# An antibody Fv against a HicB family antitoxin

The starting design is an antibody Fv with no confidently predicted position on its target, the HicB family antitoxin of a toxin-antitoxin system from Pseudomonadota. Every structure and binding change here comes from computation, and none has been measured.

Target: MSNTMTYRGYTASLTLDPEDKVIVGRVDDVDDIIMFHAENMVEFEANFHQIVDDYIVACQALGGMPEVPARSKLALP

Starting design: VH: EVQLQQSGAEVVRSGASVKLSCTASGFLFTIYNVHWVKQRPEKGLEWIGWIDINGKPLYVPKFQGKATMTADTSSNTAYLQLSSLTSEDTAVYYCNAYPFSVRRITEYWGQGTLVTVSA VL: DIVMTQSQKFMSTSVGDRVSITCKASQNVDKYLAWYQQKPGQSPKLMIYSASRRYTGVPDRFTGSGSGTDFTLTISNMQSEDLADYFCQQYQSFRFTFGAGTKLELK

Modelled complex:
Amino acid sequence: MSNTMTYRGYTASLTLDPEDKVIVGRVDDVDDIIMFHAENMVEFEANFHQIVDDYIVACQALGGMPEVPARSKLALP
Amino acid sequence: EVQLQQSGAEVVRSGASVKLSCTASGFLFTIYNVHWVKQRPEKGLEWIGWIDINGKPLYVPKFQGKATMTADTSSNTAYLQLSSLTSEDTAVYYCNAYPFSVRRITEYWGQGTLVTVSA
Amino acid sequence: DIVMTQSQKFMSTSVGDRVSITCKASQNVDKYLAWYQQKPGQSPKLMIYSASRRYTGVPDRFTGSGSGTDFTLTISNMQSEDLADYFCQQYQSFRFTFGAGTKLELK
Repeated sequence: MSNTMTYRGYTASLTLDPEDKVIVGRVDDVDDIIMFHAENMVEFEANFHQIVDDYIVACQALGGMPEVPARSKLALP
Repeated sequence: EVQLQQSGAEVVRSGASVKLSCTASGFLFTIYNVHWVKQRPEKGLEWIGWIDINGKPLYVPKFQGKATMTADTSSNTAYLQLSSLTSEDTAVYYCNAYPFSVRRITEYWGQGTLVTVSA
Repeated sequence: DIVMTQSQKFMSTSVGDRVSITCKASQNVDKYLAWYQQKPGQSPKLMIYSASRRYTGVPDRFTGSGSGTDFTLTISNMQSEDLADYFCQQYQSFRFTFGAGTKLELK
């Protein structure tokens, strides 16, 4: 199981990059491209929360609805 | 009016450094990642790296040590510094503001900056 | 690095044709694949993201398909304004890479 974090219905996967010495996050269950990175897990969580909050606000300010993650839309059979 | 304005063309000597700028107007960088792309004639597009809303850069390995990306959110400006210039660095350099939602938020490209490295 | 290979550097075509441009990744990139169009003297323009999603304003004649390692951009009913360079680009890795491009030319 990949390392993941969930916030406001969005799930980000976590990947370590030893060459750049960063942690890369990607929200995987949407078609939109939502990526971020951090140097440690405290920053990772903060950046994830910030990017999700900013994404939702920006989508609403532009008269649209943010993409609802596929996991949030679907009831499992 | 929404646009990305890049700094003007540069002619610089081999071995020197150059710093390019990319300034957003009409939108905030907080909902974008800023990407830098190198294009040489007949060589196509090469991704240099991208910088997130917190000013944290990620580089393609070829450009680590060559490129330094920074951002100043107070002026909505991203910078690309290229060091130890050689003739291989002669190219057009684009900045690209890539939004977190391309379905709802417009992608923007700067007009490109030509850097010419002289011997 | 993930190498993106576009096997055809040039393709000759005519208005009205159906054109298919291929792109092969050196390893699995899932659906994290974009297609860009570039005309001479212009900045690149995003056409397709997530392998098959059309960017806003892109005509229906542009279709992206594939996943994993094999991807195709198809232009049905080719128009003169579609003559351009086309690049695939993967973003599965945060170290993004481009294909070398496929230039469409009039026959």

HC and LC mark the binder's heavy and light chains, each numbered sequentially rather than by an antibody scheme. Residues without either label belong to the target.

## The CDR3 loops and the target's helical face

Trial 1 makes HC Y59->N and HC Y98->L, and the predicted effect is neutral. The Fv still has no reliable placement, so there are no contacts to interpret and the start remains the working design.

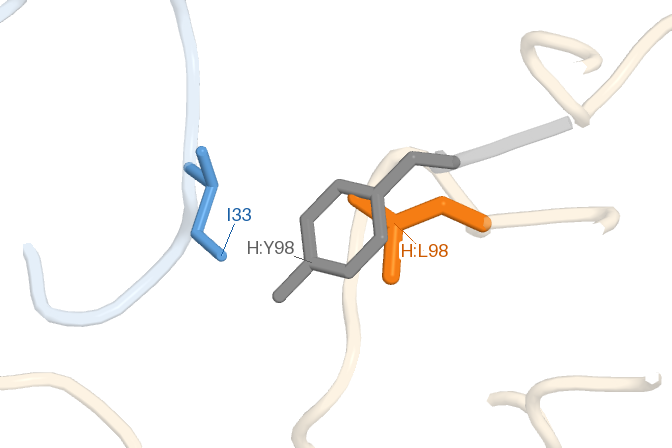
HC Y98->L is shown with target I33, with the old side chain in gray, the new one in orange and the target in blue. These views use one predicted model apiece and draw its polar contacts as dashes; the text counts only contacts that most of the models share.

Trial 2 pairs HC I105->F with LC Y91->L, for a positive predicted effect. A defined pose appears: HC F105 lies against helical Y55, A58, C59 and L62, while LC L91 touches I33 and hydrogen-bonds to R26 through its backbone. A phenyl ring plausibly suits that largely nonpolar patch, though either mutation could be responsible. Both enter the working design.

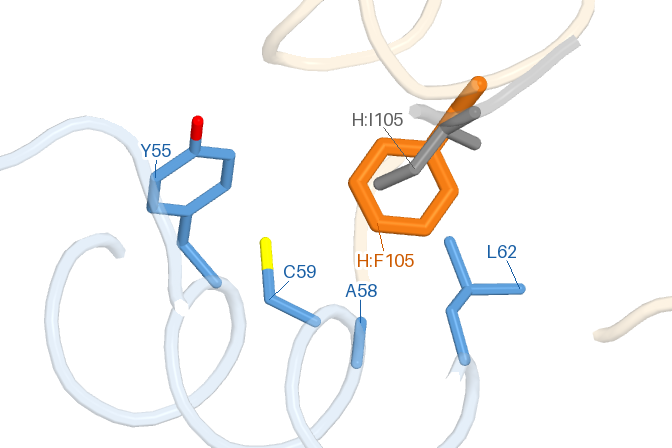
HC I105->F is shown with Y55, A58, C59 and L62.

In trial 3, HC R104->G, HC F105->H and LC L91->F come out negative in the prediction. The pose becomes uncertain again. HC R104 had rested on C59, M65 and P66 and bonded to the M65 backbone, so changing it together with HC F105 may remove too much of this arrangement's support.

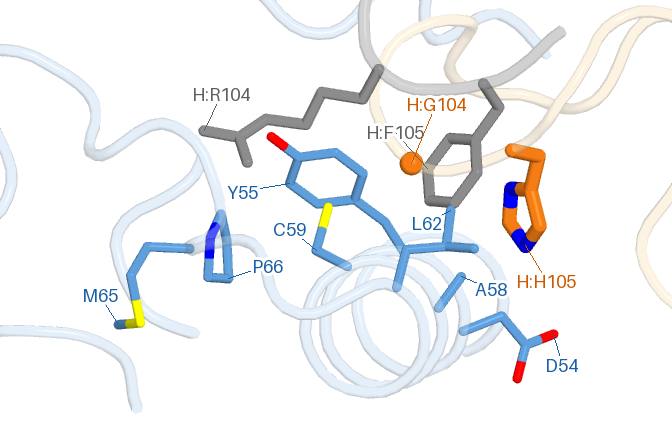
HC F105->H and HC R104->G are shown with D54, Y55, A58, C59, L62, M65 and P66.

Trial 4 combines HC V102->G with HC R104->G, and the predicted effect is positive. The pose shifts. Position HC 102, which only grazed D32, now forms a backbone-to-backbone hydrogen bond with M65, while HC 104 gives up its contacts there. HC R103 trades a salt bridge with E67 for a bond to the L62 backbone, and HC F105 reaches D31. Glycine allows close approaches and unusual backbone angles, which may let the loop resettle. Both glycines are kept.

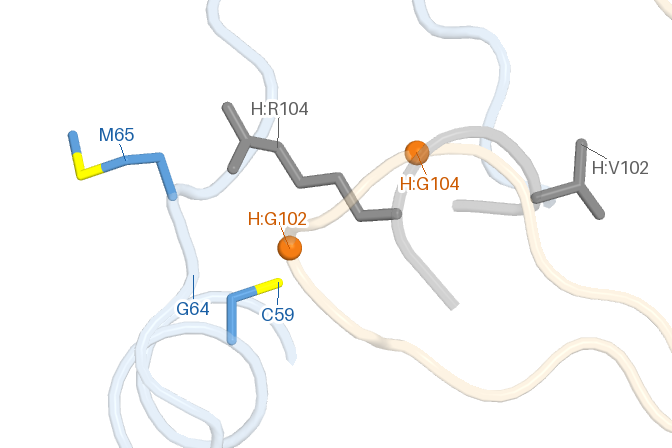
HC R104->G and HC V102->G are shown with C59, G64 and M65, with the old binder laid onto the new pose.

## The heavy-chain loops and the surface around D31

For trial 5, with HC Y32->Q, HC N54->F and LC L91->F, the predicted effect is negative. HC F54 packs against N47 and Q50 but cannot make the asparagine's hydrogen bond to N47, probably a poor exchange on a polar surface. HC Q32 finds no steady partner, and LC F91 merely repeats the leucine's contacts.

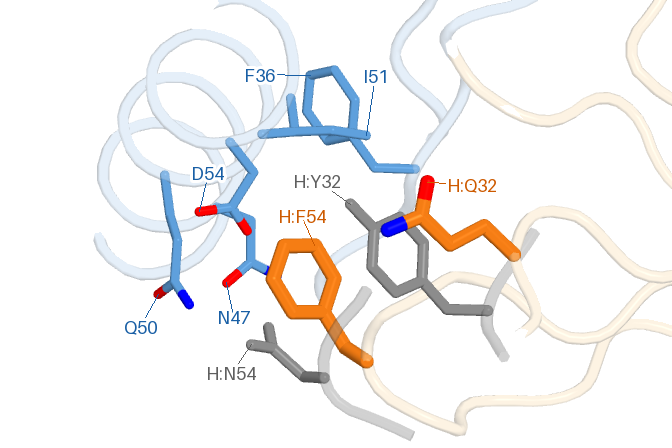
HC N54->F and HC Y32->Q are shown with F36, N47, Q50, I51 and D54.

Trial 6 introduces HC G104->K and LC S50->A, with a negative predicted effect. The lysine only brushes D32, as the glycine did, and forms no salt bridge. The alanine lacks the hydroxyl that bonded to D31. HC G102 and HC R103 also lose their bonds to M65 and L62, suggesting a disturbed loop.

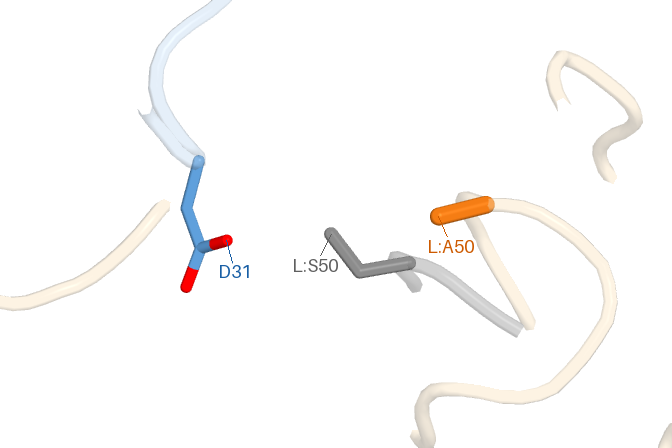
LC S50->A is shown with D31.

HC G102->A and LC F96->Y make up trial 7, and their predicted effect is strongly negative. HC A102 touches C59 and G64 instead of bonding to M65. LC Y96 keeps M35 but loses I33. Even a methyl group may be too much for this part of HC CDR3, although the tyrosine could share the cost.

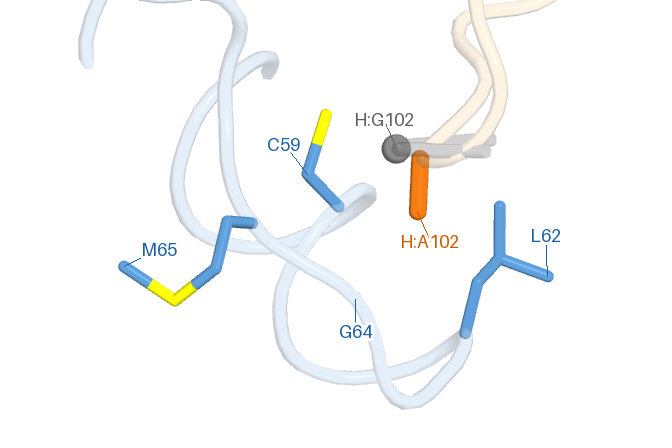
HC G102->A is shown with C59, L62, G64 and M65.

The prediction for trial 8, HC N54->R with LC L91->Y, is negative. The arginine rests on N47 without the former hydrogen bond, and the tyrosine adds no new contact. HC CDR3 also lets go of M65 and L62, which the mutated residues' own contacts do not explain.

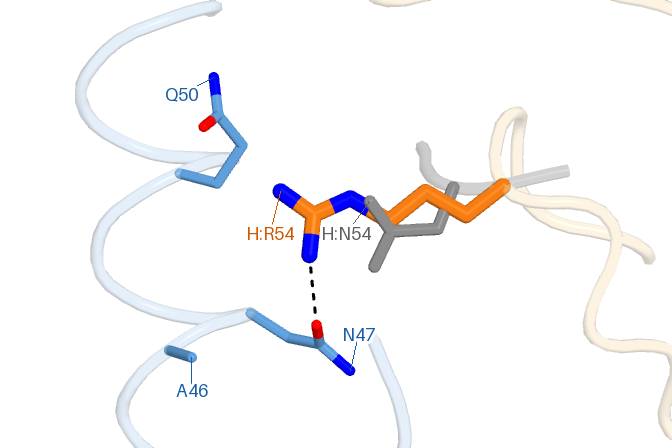
HC N54->R is shown with A46, N47 and Q50.

Trial 9 brings together HC N54->F, HC F105->H and LC L91->F, to strongly negative predicted effect. The N47 hydrogen bond goes again, and LC F91 contacts the same residues as the leucine. Where HC F105 covered D31, D32 and I33, the histidine holds only I33. The loop's bonds to M65 and L62 also disappear, so several losses may be adding up.

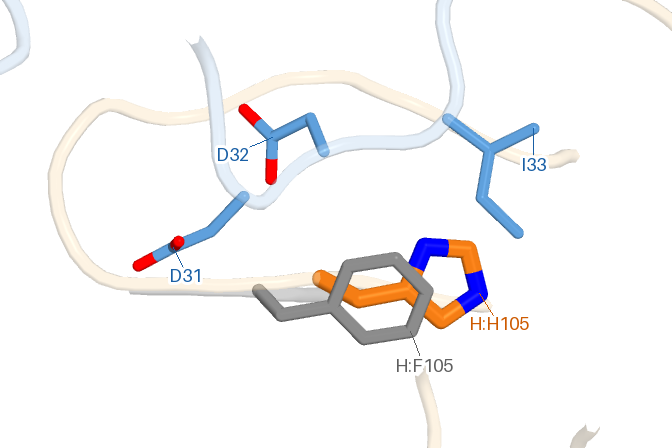
HC F105->H is shown with D31, D32 and I33.

With HC W50->F, HC I53->Y and HC G102->S, trial 10 has a large negative predicted effect. HC W50 spanned strand residues M35, F36 and H37, whereas the smaller ring reaches only H37. HC S102 touches G64 and lacks the M65 bond. HC Y53 keeps the isoleucine's contacts and adds a hydrogen bond to D54, apparently too little to compensate.

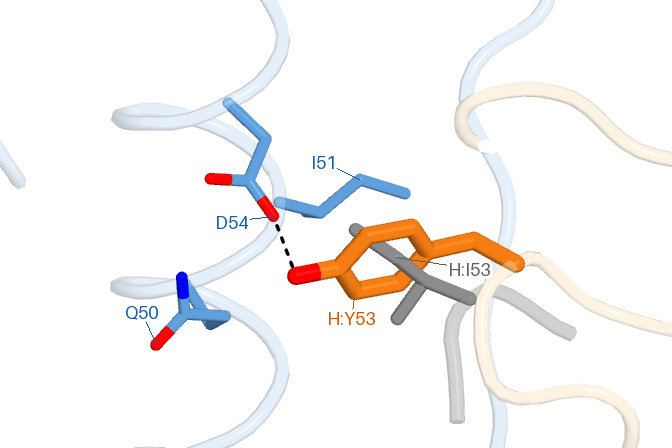
HC I53->Y is shown with Q50, I51 and D54.

Trial 11 tests HC D52->S and HC G102->V, and the predicted effect is sharply negative. The serine barely reaches H37, to which the aspartate was hydrogen-bonded, and the valine has no stable contact. The pose moves, with HC F100 leaving I34 and HC F105 returning to A58 and L62. A branched side chain at HC 102 may be incompatible with the working design's loop shape.

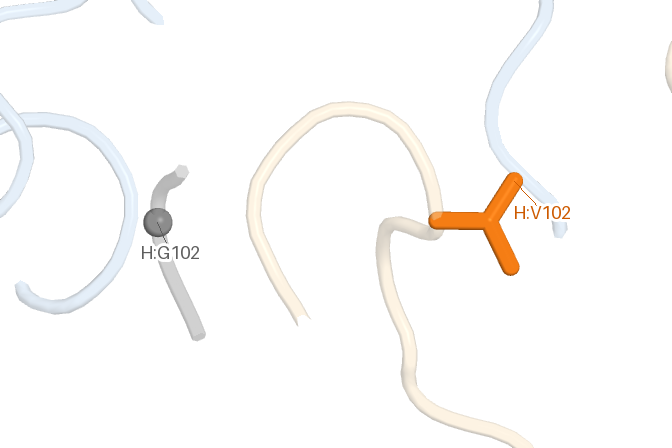
HC G102->V is shown with the old binder laid onto the new pose and no target residue near enough to draw.

In trial 12, HC Y32->Q, HC I53->R and HC F105->H give a positive predicted effect. HC Q32 settles against I51, HC R53 replaces nonpolar packing with a salt bridge to D54, and HC H105 bonds backbone to backbone with D31 while retaining I33. HC F29 gains A58 and HC W50 bonds to H37, although HC G102 loses M65.

All three mutations are carried forward. The glutamine and histidine each appeared in earlier losing combinations, so their value may depend on their partners, or the arginine may be doing most of the work.

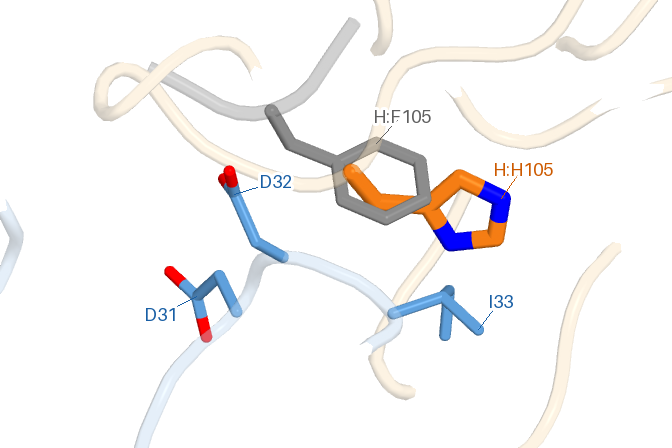
HC F105->H is shown with D31, D32 and I33.

## The CDR3 loops and the acidic patches

Trial 13 makes HC F100->L, LC L91->Y and LC F94->Q, with no clear predicted effect. The leucine keeps I34 and D54 but loses I51, Y55 and A58. LC Q94 adds hydrogen bonds to D17 and D20, and LC Y91 picks up I33. Gains on the light chain may offset the smaller heavy-chain footprint, and the working design stays as it is.

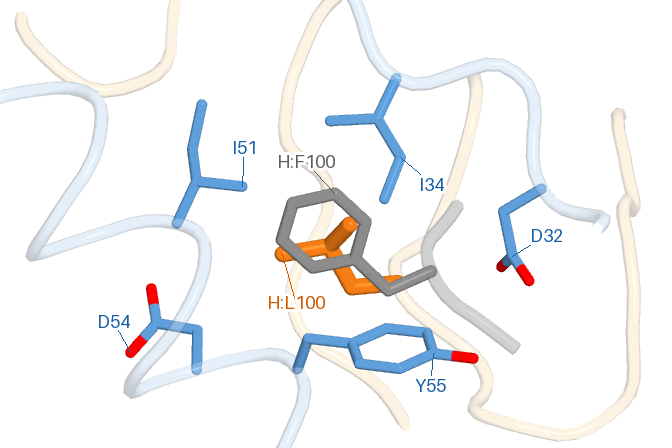
HC F100->L is shown with D32, I34, I51, D54 and Y55, with the old binder laid onto the new pose.

For trial 14, LC Y49->V, LC F94->Y and LC F96->L, the predicted effect is positive. LC Y94 preserves the ring's packing on D17 and V24 and adds hydrogen bonds to D17 and D20, as suits a hydroxyl beside carboxylates. Framework residue LC V49 loses touch with D31, and LC L96 only grazes M35. That makes the tyrosine the likeliest contributor, though it is not tested alone. All three join the working design.

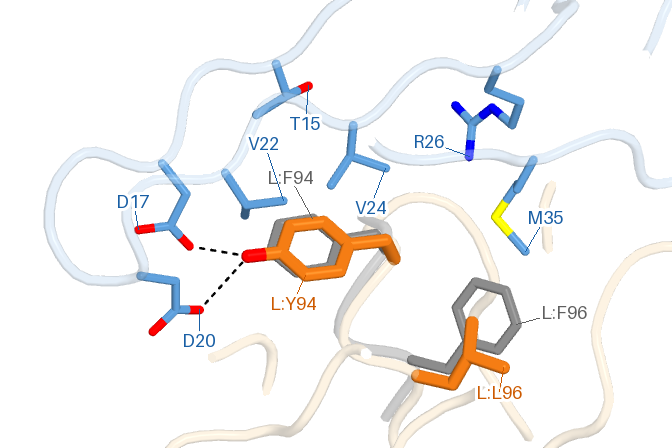
LC F94->Y and LC F96->L are shown with T15, D17, D20, V22, V24, R26 and M35.

Trial 15 applies HC G102->T, HC G104->D and LC Y94->F, and the prediction turns strongly negative. Both glycines had been bonding to D32 through their backbones, and neither replacement does. An aspartate may also be repelled by this acidic loop. LC F94 keeps its packing but loses the bonds to D17 and D20. The pose shifts, and HC F27 and HC F29 lose contacts with the helix.

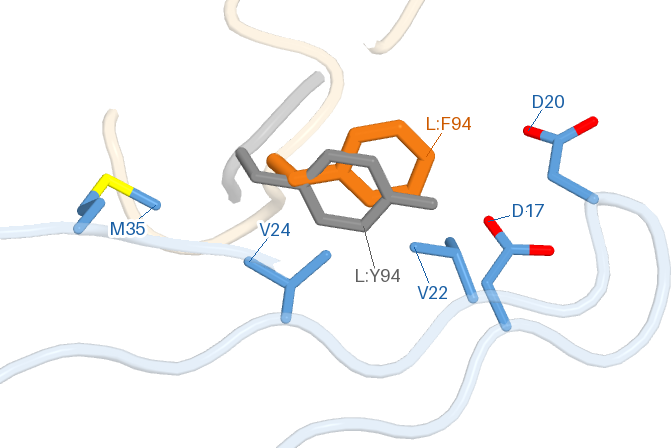
LC Y94->F is shown with D17, D20, V22, V24 and M35.

HC G104->R, HC H105->I and LC L91->Y, in trial 16, have a heavily negative predicted effect. Despite its complementary charge, the arginine barely meets D31 and D32 and lacks the glycine's backbone bond. HC I105 engages D32 instead of D31 and I33, and LC Y91 loses the R26 bond. The pose moves and HC F100 leaves I34, suggesting that loop fit matters more here than added charge.

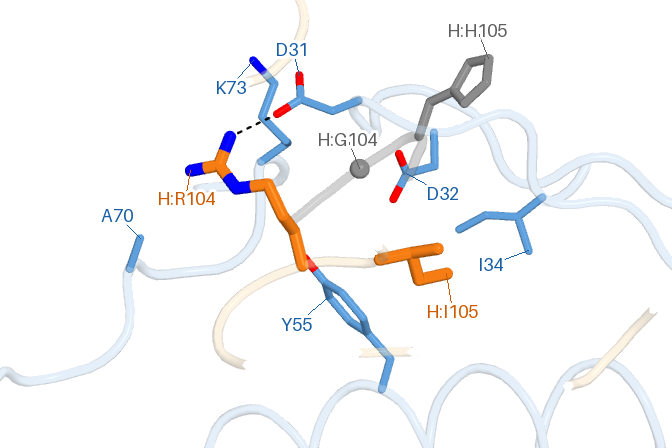
HC H105->I and HC G104->R are shown with D31, D32, I34, Y55, A70 and K73, with the old binder laid onto the new pose.

## The whole interface

The best design is the one from trial 14, which carries the mutations of trials 2, 4, 12 and 14, with histidine superseding phenylalanine at HC 105. It has a confidently modelled interface and is predicted to bind far better than the start.

Final design: VH: EVQLQQSGAEVVRSGASVKLSCTASGFLFTIQNVHWVKQRPEKGLEWIGWIDRNGKPLYVPKFQGKATMTADTSSNTAYLQLSSLTSEDTAVYYCNAYPFSGRGHTEYWGQGTLVTVSA VL: DIVMTQSQKFMSTSVGDRVSITCKASQNVDKYLAWYQQKPGQSPKLMIVSASRRYTGVPDRFTGSGSGTDFTLTISNMQSEDLADYFCQQLQSYRLTFGAGTKLELK

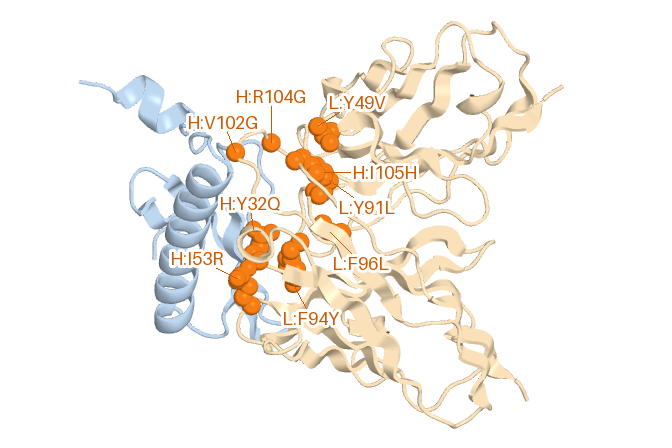
The final complex is shown with the target in pale blue, the binder in pale orange and side chains that differ from the start as orange spheres.

The predictions favor a binder that meets the D31 and D32 loop mainly with backbone, using HC 101 through 105, with glycine at HC 102 and HC 104. They favor aromatic rings on the helical face: HC F100 across I34, I51, D54, Y55 and A58, with HC F27 and HC F29 toward L62. Along the strands, the broad ring of HC W50 covers V24 and M35 through H37, while LC L91 and LC Q92 hold R26.

Acidic patches suit hydrogen-bond donors and positive charges, namely LC Y94 and LC R95 at D17 and D20, and HC K56 at E43. HC R53 is less certain, since its salt bridge to D54 is absent from the final model.

The changes to avoid are any replacement of the two glycines, bulky residues at HC 54, a smaller ring at HC 50 and loss of the LC Y94 hydroxyl. Aromatics at LC 91 show no predicted advantage over leucine. Because every trial changes several residues, these preferences are inferred from combinations, and the most consistent is glycine at HC 102.